The target is a RanBP2-type domain-containing protein from Gammaproteobacteria, and the sequence used may be just one domain of it. Its site combined a largely helical face with a loop-rich region near the C-terminus. The binder was a helical minibinder of 87 residues.

Target sequence: MRLVYQHENRGLVYSVRNILAMNDIDCHVKNDHSNTMGAELGLGNIQLELWVLDDSEYTRAREIIDEHLQEPENAEDWTCSNCGEINAAQFGLCWNCQTEVNE

Starting binder: SKKKLDKIASKMFKIFMKNGLSEELEEEFKELIAEKFGASDDDFEEAVEEAFDDLQEMEENGNLNKKTLLIFFRLFLIYFRAKLKKQ

The two are predicted to dock like this:
Amino acid sequence: MRLVYQHENRGLVYSVRNILAMNDIDCHVKNDHSNTMGAELGLGNIQLELWVLDDSEYTRAREIIDEHLQEPENAEDWTCSNCGEINAAQFGLCWNCQTEVNE
Amino acid sequence: SKKKLDKIASKMFKIFMKNGLSEELEEEFKELIAEKFGASDDDFEEAVEEAFDDLQEMEENGNLNKKTLLIFFRLFLIYFRAKLKKQ
Repeated sequence: MRLVYQHENRGLVYSVRNILAMNDIDCHVKNDHSNTMGAELGLGNIQLELWVLDDSEYTRAREIIDEHLQEPENAEDWTCSNCGEINAAQFGLCWNCQTEVNE
Repeated sequence: SKKKLDKIASKMFKIFMKNGLSEELEEEFKELIAEKFGASDDDFEEAVEEAFDDLQEMEENGNLNKKTLLIFFRLFLIYFRAKLKKQ
């Protein structure tokens, strides 16, 4: 098995697992415990881990993940010029008024 | 395209901010997804219910924020697109 994705948010990890399963890549989720233990103790966020069962599928799984998550390397939040709301760099449209980041 | 999916994800986010976790949220998600993907209600109803369960867990665990929700909705829509291609 090889690790292909990890995140503290269970919904995101299982969403990635579902996408890989639709592409016929068998996956296993590790550390699927409630995140409350780490938060209650102040130890930081507990990461759920998504592993591909067949090591030969690693590169294809990473290509699928990278294609759909598209995290920009120098990404900063941006402020909408129309409504003033703050938007994450991954999105080219304002969530509130749908004005494009370049106007 | 990804801009098209992100536009739909923004609509899902606004619906969530308006309704919260409620029956109205689930119904509006089902209507939006049915409109945008044109598939049978049965296939989309099950997957939308799964998304609702995930959102409820995020709220209970304090994992709700704008960035995470928009990414979650983008991935949800990518999942549906992939599911349609396999049919």

No assay was involved: every structure and every outcome described here came from computational prediction.

In the starting model, the binder's helix 4 lay across the target's Leu12, Ser15, Ile19 and Met22 and reached its Phe91. Helix 3 approached the target's Asn9 to Gly11, while helix 1 faced the loop carrying the target's Trp95. Each round made one or more changes to the template, meaning the best binder up to that point.

The first round combined D54S/L75I, and the design ranked far worse. In the template, Asp54 on helix 3 only grazed the target's Arg10, whereas Leu75 on helix 4 packed against its Ser15, Ile19 and Leu69. The variant could not be placed on the target with confidence. Isoleucine branches closer to the backbone than leucine and may have fitted that patch poorly, but the two changes could not be judged separately.

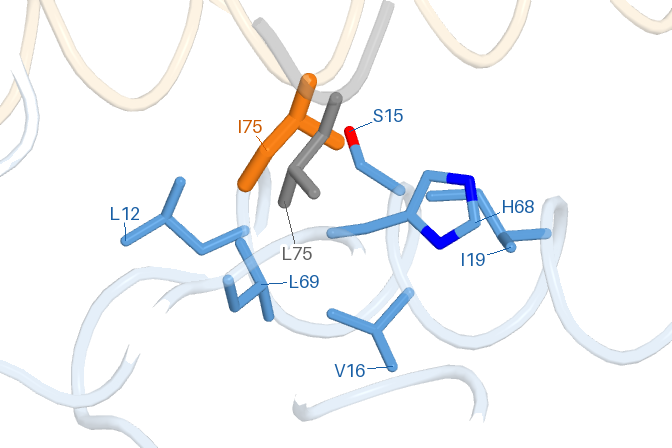
L75I beside the target's Ser15, Ile19 and Leu69, with the old side chain gray, the new one orange and target residues blue. Here and below, any dashes link polar atoms that lie close in one sampled model; a bond that most other predictions lack is treated as absent in the text.

With F13H, in helix 1, predicted affinity was much lower. The binder's Phe13 had rested against the target's Trp95, and with histidine there no reliable binding mode emerged. A smaller, more polar ring probably made a poor partner for the tryptophan.

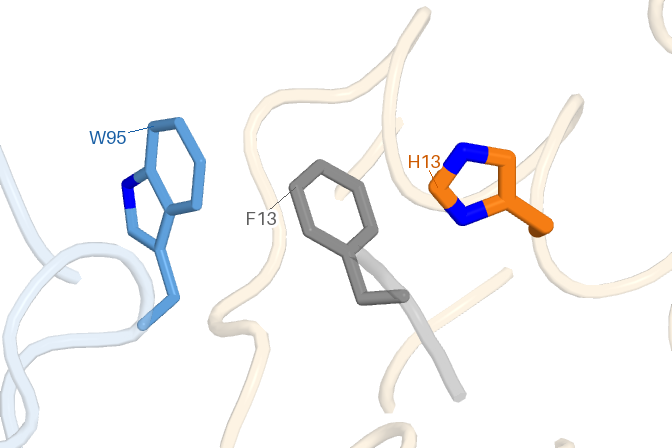
F13H near the target's Trp95, with the variant laid onto the earlier design's pose.

M58Q, in helix 3, came out far behind in the prediction. The binder's Met58 had covered the target's Asn9 and Gly11, and the position of the variant on the target was uncertain. Glutamine is about as long as methionine, so the likely problem was a polar amide where a flexible, nonpolar chain had lain.

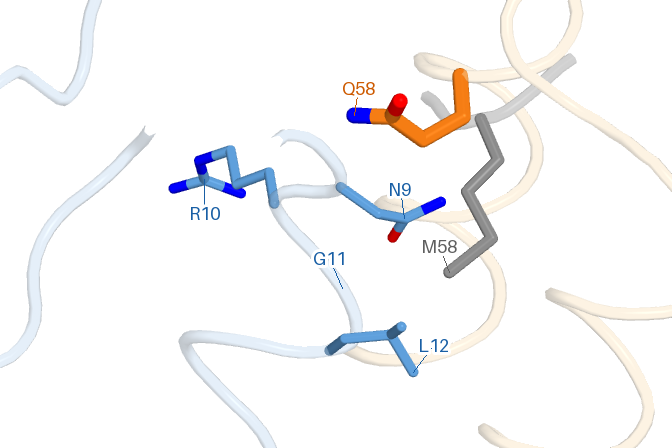
M58Q near the target's Asn9 and Gly11, with the variant superimposed on the earlier design's pose.

N63Q, in the loop before helix 4, ranked better and became the template. The binder's Asn63 had hardly reached the target's Glu8 and Asn9. Gln63 hydrogen-bonded to the backbone of Glu8, packed against Asn9 and made a hydrogen bond to Asn9 through its own backbone. One extra methylene apparently brought the same amide within bonding range. Elsewhere, the binder's Lys14 gained contact with the target's Trp95.

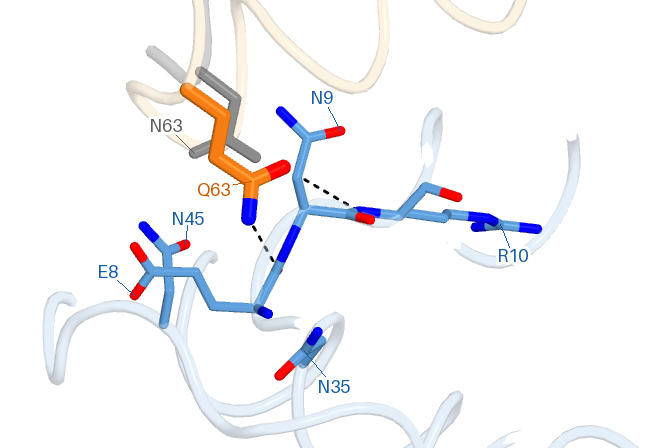
N63Q with the target's Glu8, Asn9 and Arg10.

K14R, in helix 1, left the ranking essentially unchanged, and the template kept its lysine. Both side chains lay against the target's Trp95 and Asn96, while the hydrogen bond moved from the backbone of Asn96 to that of Trp95. Either long, basic residue seemed able to serve this loop.

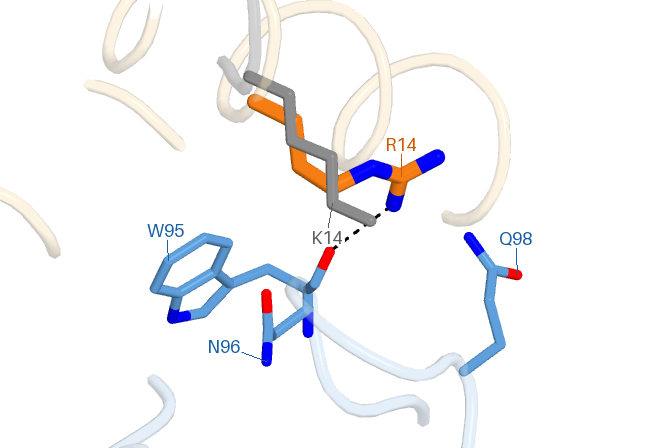
K14R beside the target's Trp95, Asn96 and Gln98.

The next round tried S10D, also in helix 1, which was predicted to be highly damaging. The binder's Ser10 had sat against the target's Trp95, and the aspartate variant had no trustworthy pose. Pressing a charged carboxylate against an aromatic surface would cost it its surrounding water, a plausible reason for the drop.

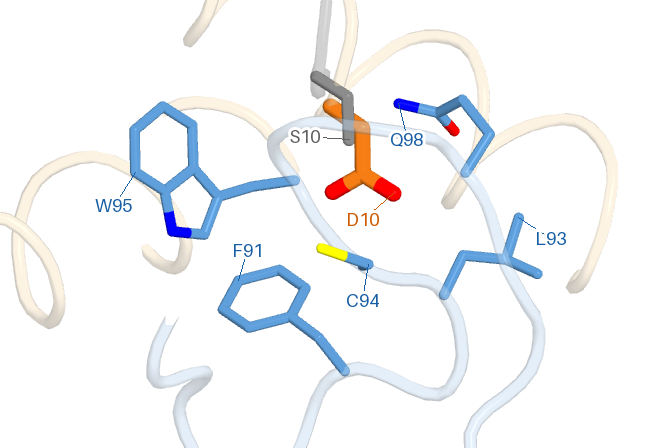
S10D with the target's Leu93, Cys94 and Trp95.

L70Y, in helix 4, came out about level and was not adopted. The binder's Leu70 had touched the target's Phe91 and Trp95, whereas tyrosine touched Gln90 and Phe91. Neighboring contacts shifted too: the binder's Phe13 reached Phe91 and its Met17 reached Trp95, but its Arg74 lost a hydrogen bond to the Gln90 backbone. The gains and losses may simply have cancelled.

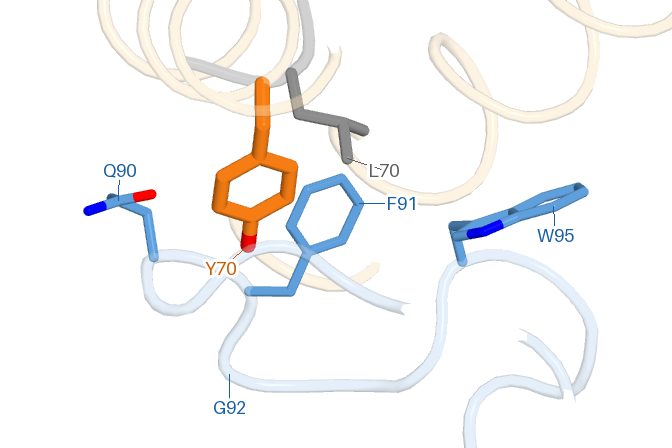
L70Y among the target's Gln90, Phe91 and Trp95.

A82L, farther along helix 4, was predicted to be tolerated, with no clear gain, so alanine stayed. Both residues packed against the target's Met22. The larger side chain found no new partner, suggesting spare room but little more to grip.

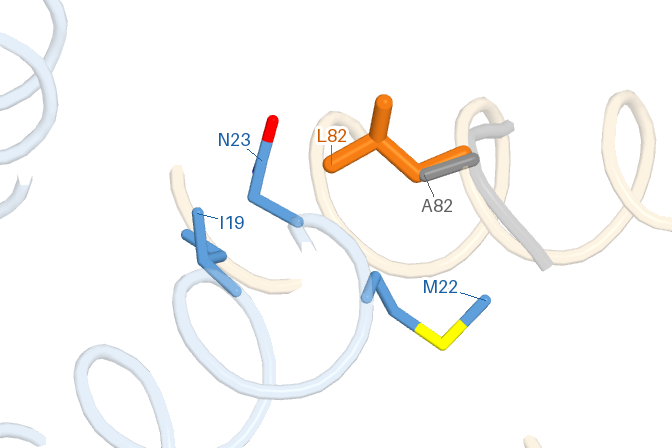
A82L next to the target's Ile19, Met22 and Asn23.

Predicted affinity hardly moved with K67Q, near the start of helix 4, and the change was set aside. The binder's Lys67 had formed a salt bridge with the target's Glu71 and touched its Ala88. Glutamine kept the Ala88 contact and replaced the salt bridge with packing and a hydrogen bond to the target's Gln90, apparently an even trade.

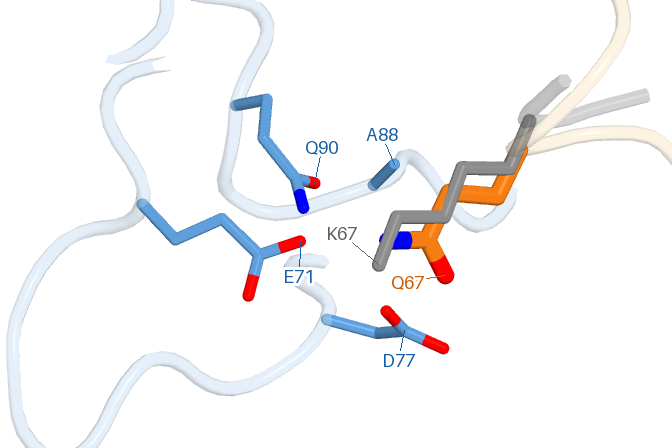
K67Q with the target's Glu71, Ala88 and Gln90.

L75A ranked far worse than the template. Where the binder's Leu75 had packed into the patch formed by the target's Ser15, Ile19 and Leu69, alanine only brushed all three. New helix 1 contacts with the target's Gly92 and Glu100 did not compensate. This single change pointed to leucine's nonpolar bulk as a main support of the interface. It also made L75I a credible suspect in the first round, without proving it.

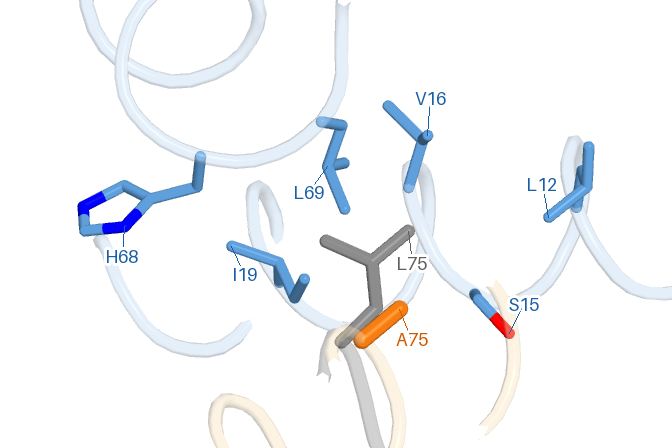
L75A facing the target's Ser15, Ile19 and Leu69.

I71P, one turn earlier in helix 4, came out behind in the prediction. The binder's Ile71 had packed against the target's Leu12 and Gln90, but proline made only glancing contact with these and with Phe91. The binder's Met58 also lost touch with the target's Asn9. Proline lacks the backbone NH that a helix uses for hydrogen bonding, so distortion may have added to the lost packing.

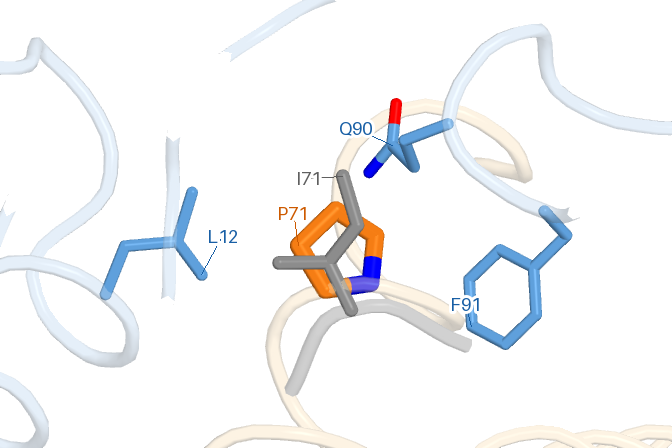
I71P with the target's Leu12, Gln90 and Phe91.

For F72L, again in helix 4, predicted affinity was far lower. The binder's Phe72 had lain on the target's Gly11, and the leucine variant yielded no dependable arrangement of the complex. Glycine leaves the helix backbone exposed, and a flat ring may cover such a spot better than a branched chain can. Hydrophobicity alone did not seem to be enough.

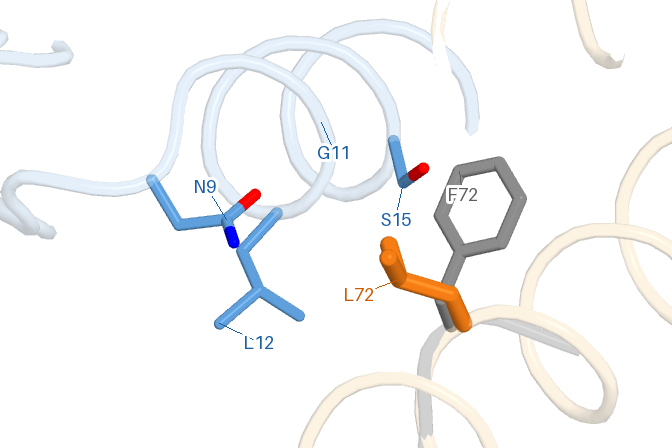
F72L near the target's Gly11, Leu12 and Ser15.

S10W, in helix 1, ranked worse. The binder's Ser10 had touched only the target's Trp95, while tryptophan spread over Leu93, Cys94 and Trp95, and the binder's Asp54 gained contact with the target's Gly11. These added contacts did not explain the decline, although the large, rigid ring may have been awkward to accommodate.

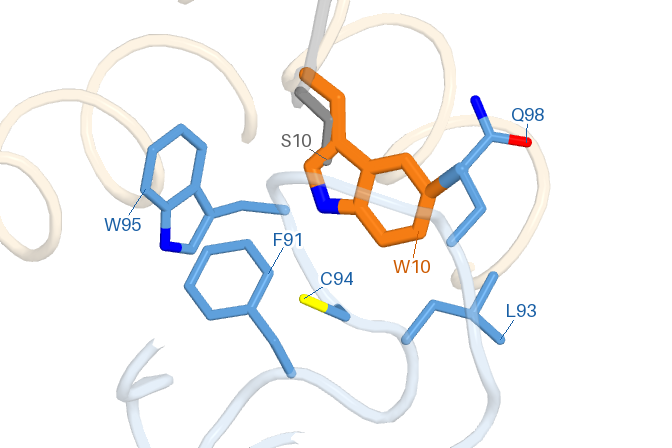
S10W against the target's Leu93, Cys94 and Trp95.

K7L, a turn earlier in the same helix, made little difference to the ranking and was not kept. The binder's Lys7 had just skimmed the target's Gln98, whereas leucine packed against Leu93 and Gln98. At the target's Trp95, the binder's Met17 gained contact and its Leu70 lost it. The extra nonpolar packing brought no evident predicted benefit.

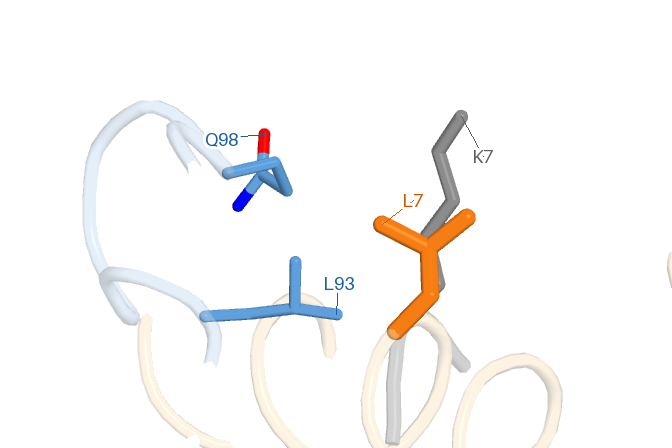
K7L beside the target's Leu93 and Gln98.

S10I was predicted to be advantageous and was carried into the template. Isoleucine extended the serine's contact with the target's Trp95 to Leu93 and Gln98. The binder's Lys14 and Leu70 lost their contacts with Trp95, while its Arg74 gained a hydrogen bond to the backbone of the target's Leu69. Taken with the aspartate and tryptophan results, this suggested a spot suited to a nonpolar side chain of moderate size.

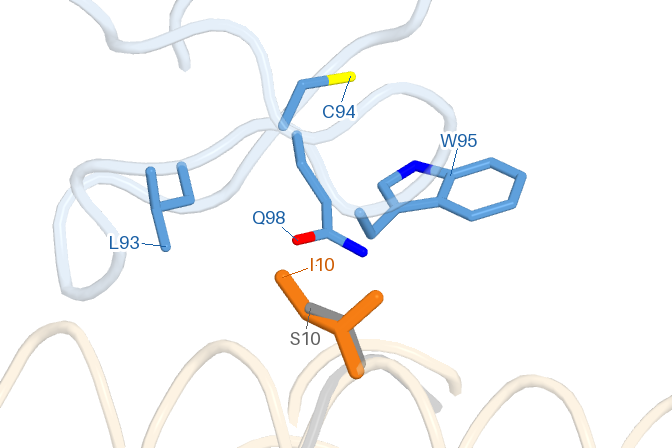
S10I with the target's Leu93, Trp95 and Gln98.

Y79W, in helix 4, ranked about the same, and tyrosine remained. Both rings packed against the target's Asn18 and Met22, and the binder's Ile71 picked up a contact with the target's Phe91. Either aromatic seemed to cover this end of the target helix adequately.

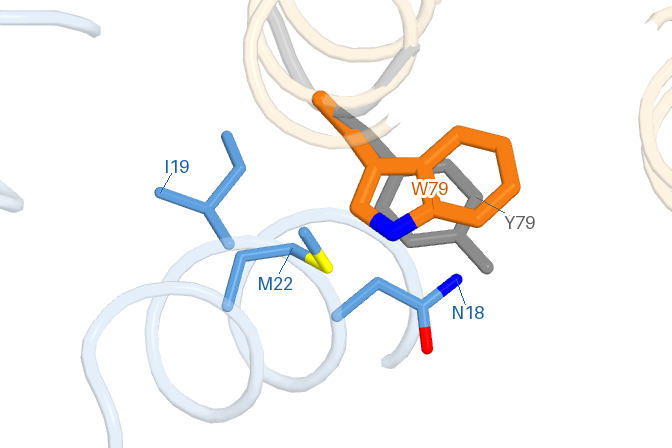
Y79W alongside the target's Asn18, Ile19 and Met22.

D54L/K66R came out ahead in the prediction and became the template. On helix 3, the binder's Asp54 had no consistent partner, whereas leucine packed against the target's Gly11 and Tyr14. On helix 4, Arg66 did what Lys66 had done, hydrogen-bonding to the backbone of the target's Ile86 and lying against its Trp95. The binder's Ile71 and Lys83 gained contacts with the target's Phe91 and Met22, respectively, while its Arg74 lost hydrogen bonds to the backbone of the target's His68 and Leu69. The new leucine packing was a plausible source of the gain, but neither change was tried alone, so the credit belonged to the pair.

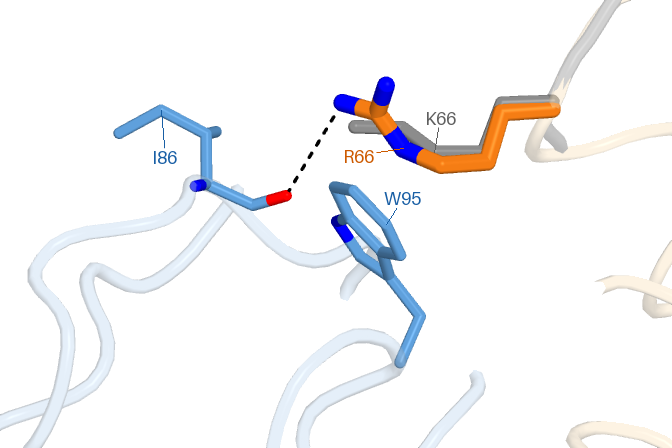
K66R with the target's Ile86 and Trp95.

The best design overall carried S10I/D54L/N63Q/K66R. It ranked far better than the starting binder, and its interface was predicted with confidence.

Final binder: SKKKLDKIAIKMFKIFMKNGLSEELEEEFKELIAEKFGASDDDFEEAVEEAFDLLQEMEENGQLNRKTLLIFFRLFLIYFRAKLKKQ

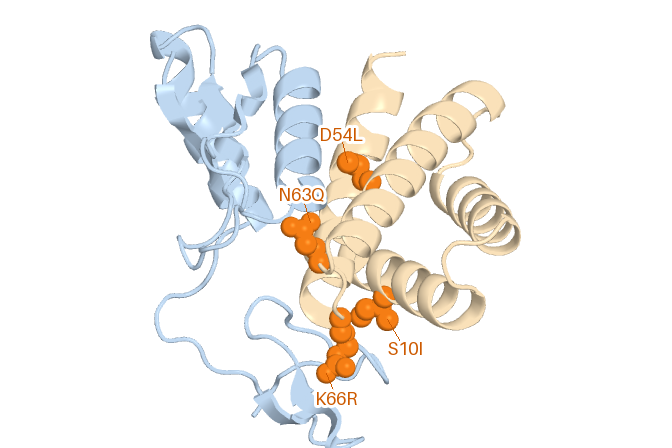
The final complex, with the target pale blue, the binder pale orange and the side chains that differ from the start as orange spheres.

Taken together, the predictions favored well-fitted nonpolar cover over three parts of the target. The patch at its Ser15, Ile19 and Leu69 called for leucine at binder position 75, with Ile71 nearby on the target's Leu12. The surface around the target's Gly11 was best served by the binder's Phe72 and Met58, with Leu54 extending toward Tyr14, though that leucine was only assessed together with Arg66. The target's Trp95 favored phenylalanine at binder position 13 and a medium-sized hydrophobe, isoleucine, at position 10.

Among polar contacts, the predictions favored glutamine at binder position 63, long enough to reach the backbone of the target's Glu8. Long basic residues at binder positions 14 and 66 also bonded to target backbone. Positions 7, 14, 67, 70, 79 and 82 each accepted the one alternative tried, without a clear predicted gain.

The predictions argued against more polar residues at binder positions 13 and 58, aspartate or tryptophan at 10, proline at 71, loss of the ring at 72 and trimming the leucine at 75. Additional contacts alone did not reliably raise predicted affinity, and the size, shape and polarity of each side chain appeared to matter more.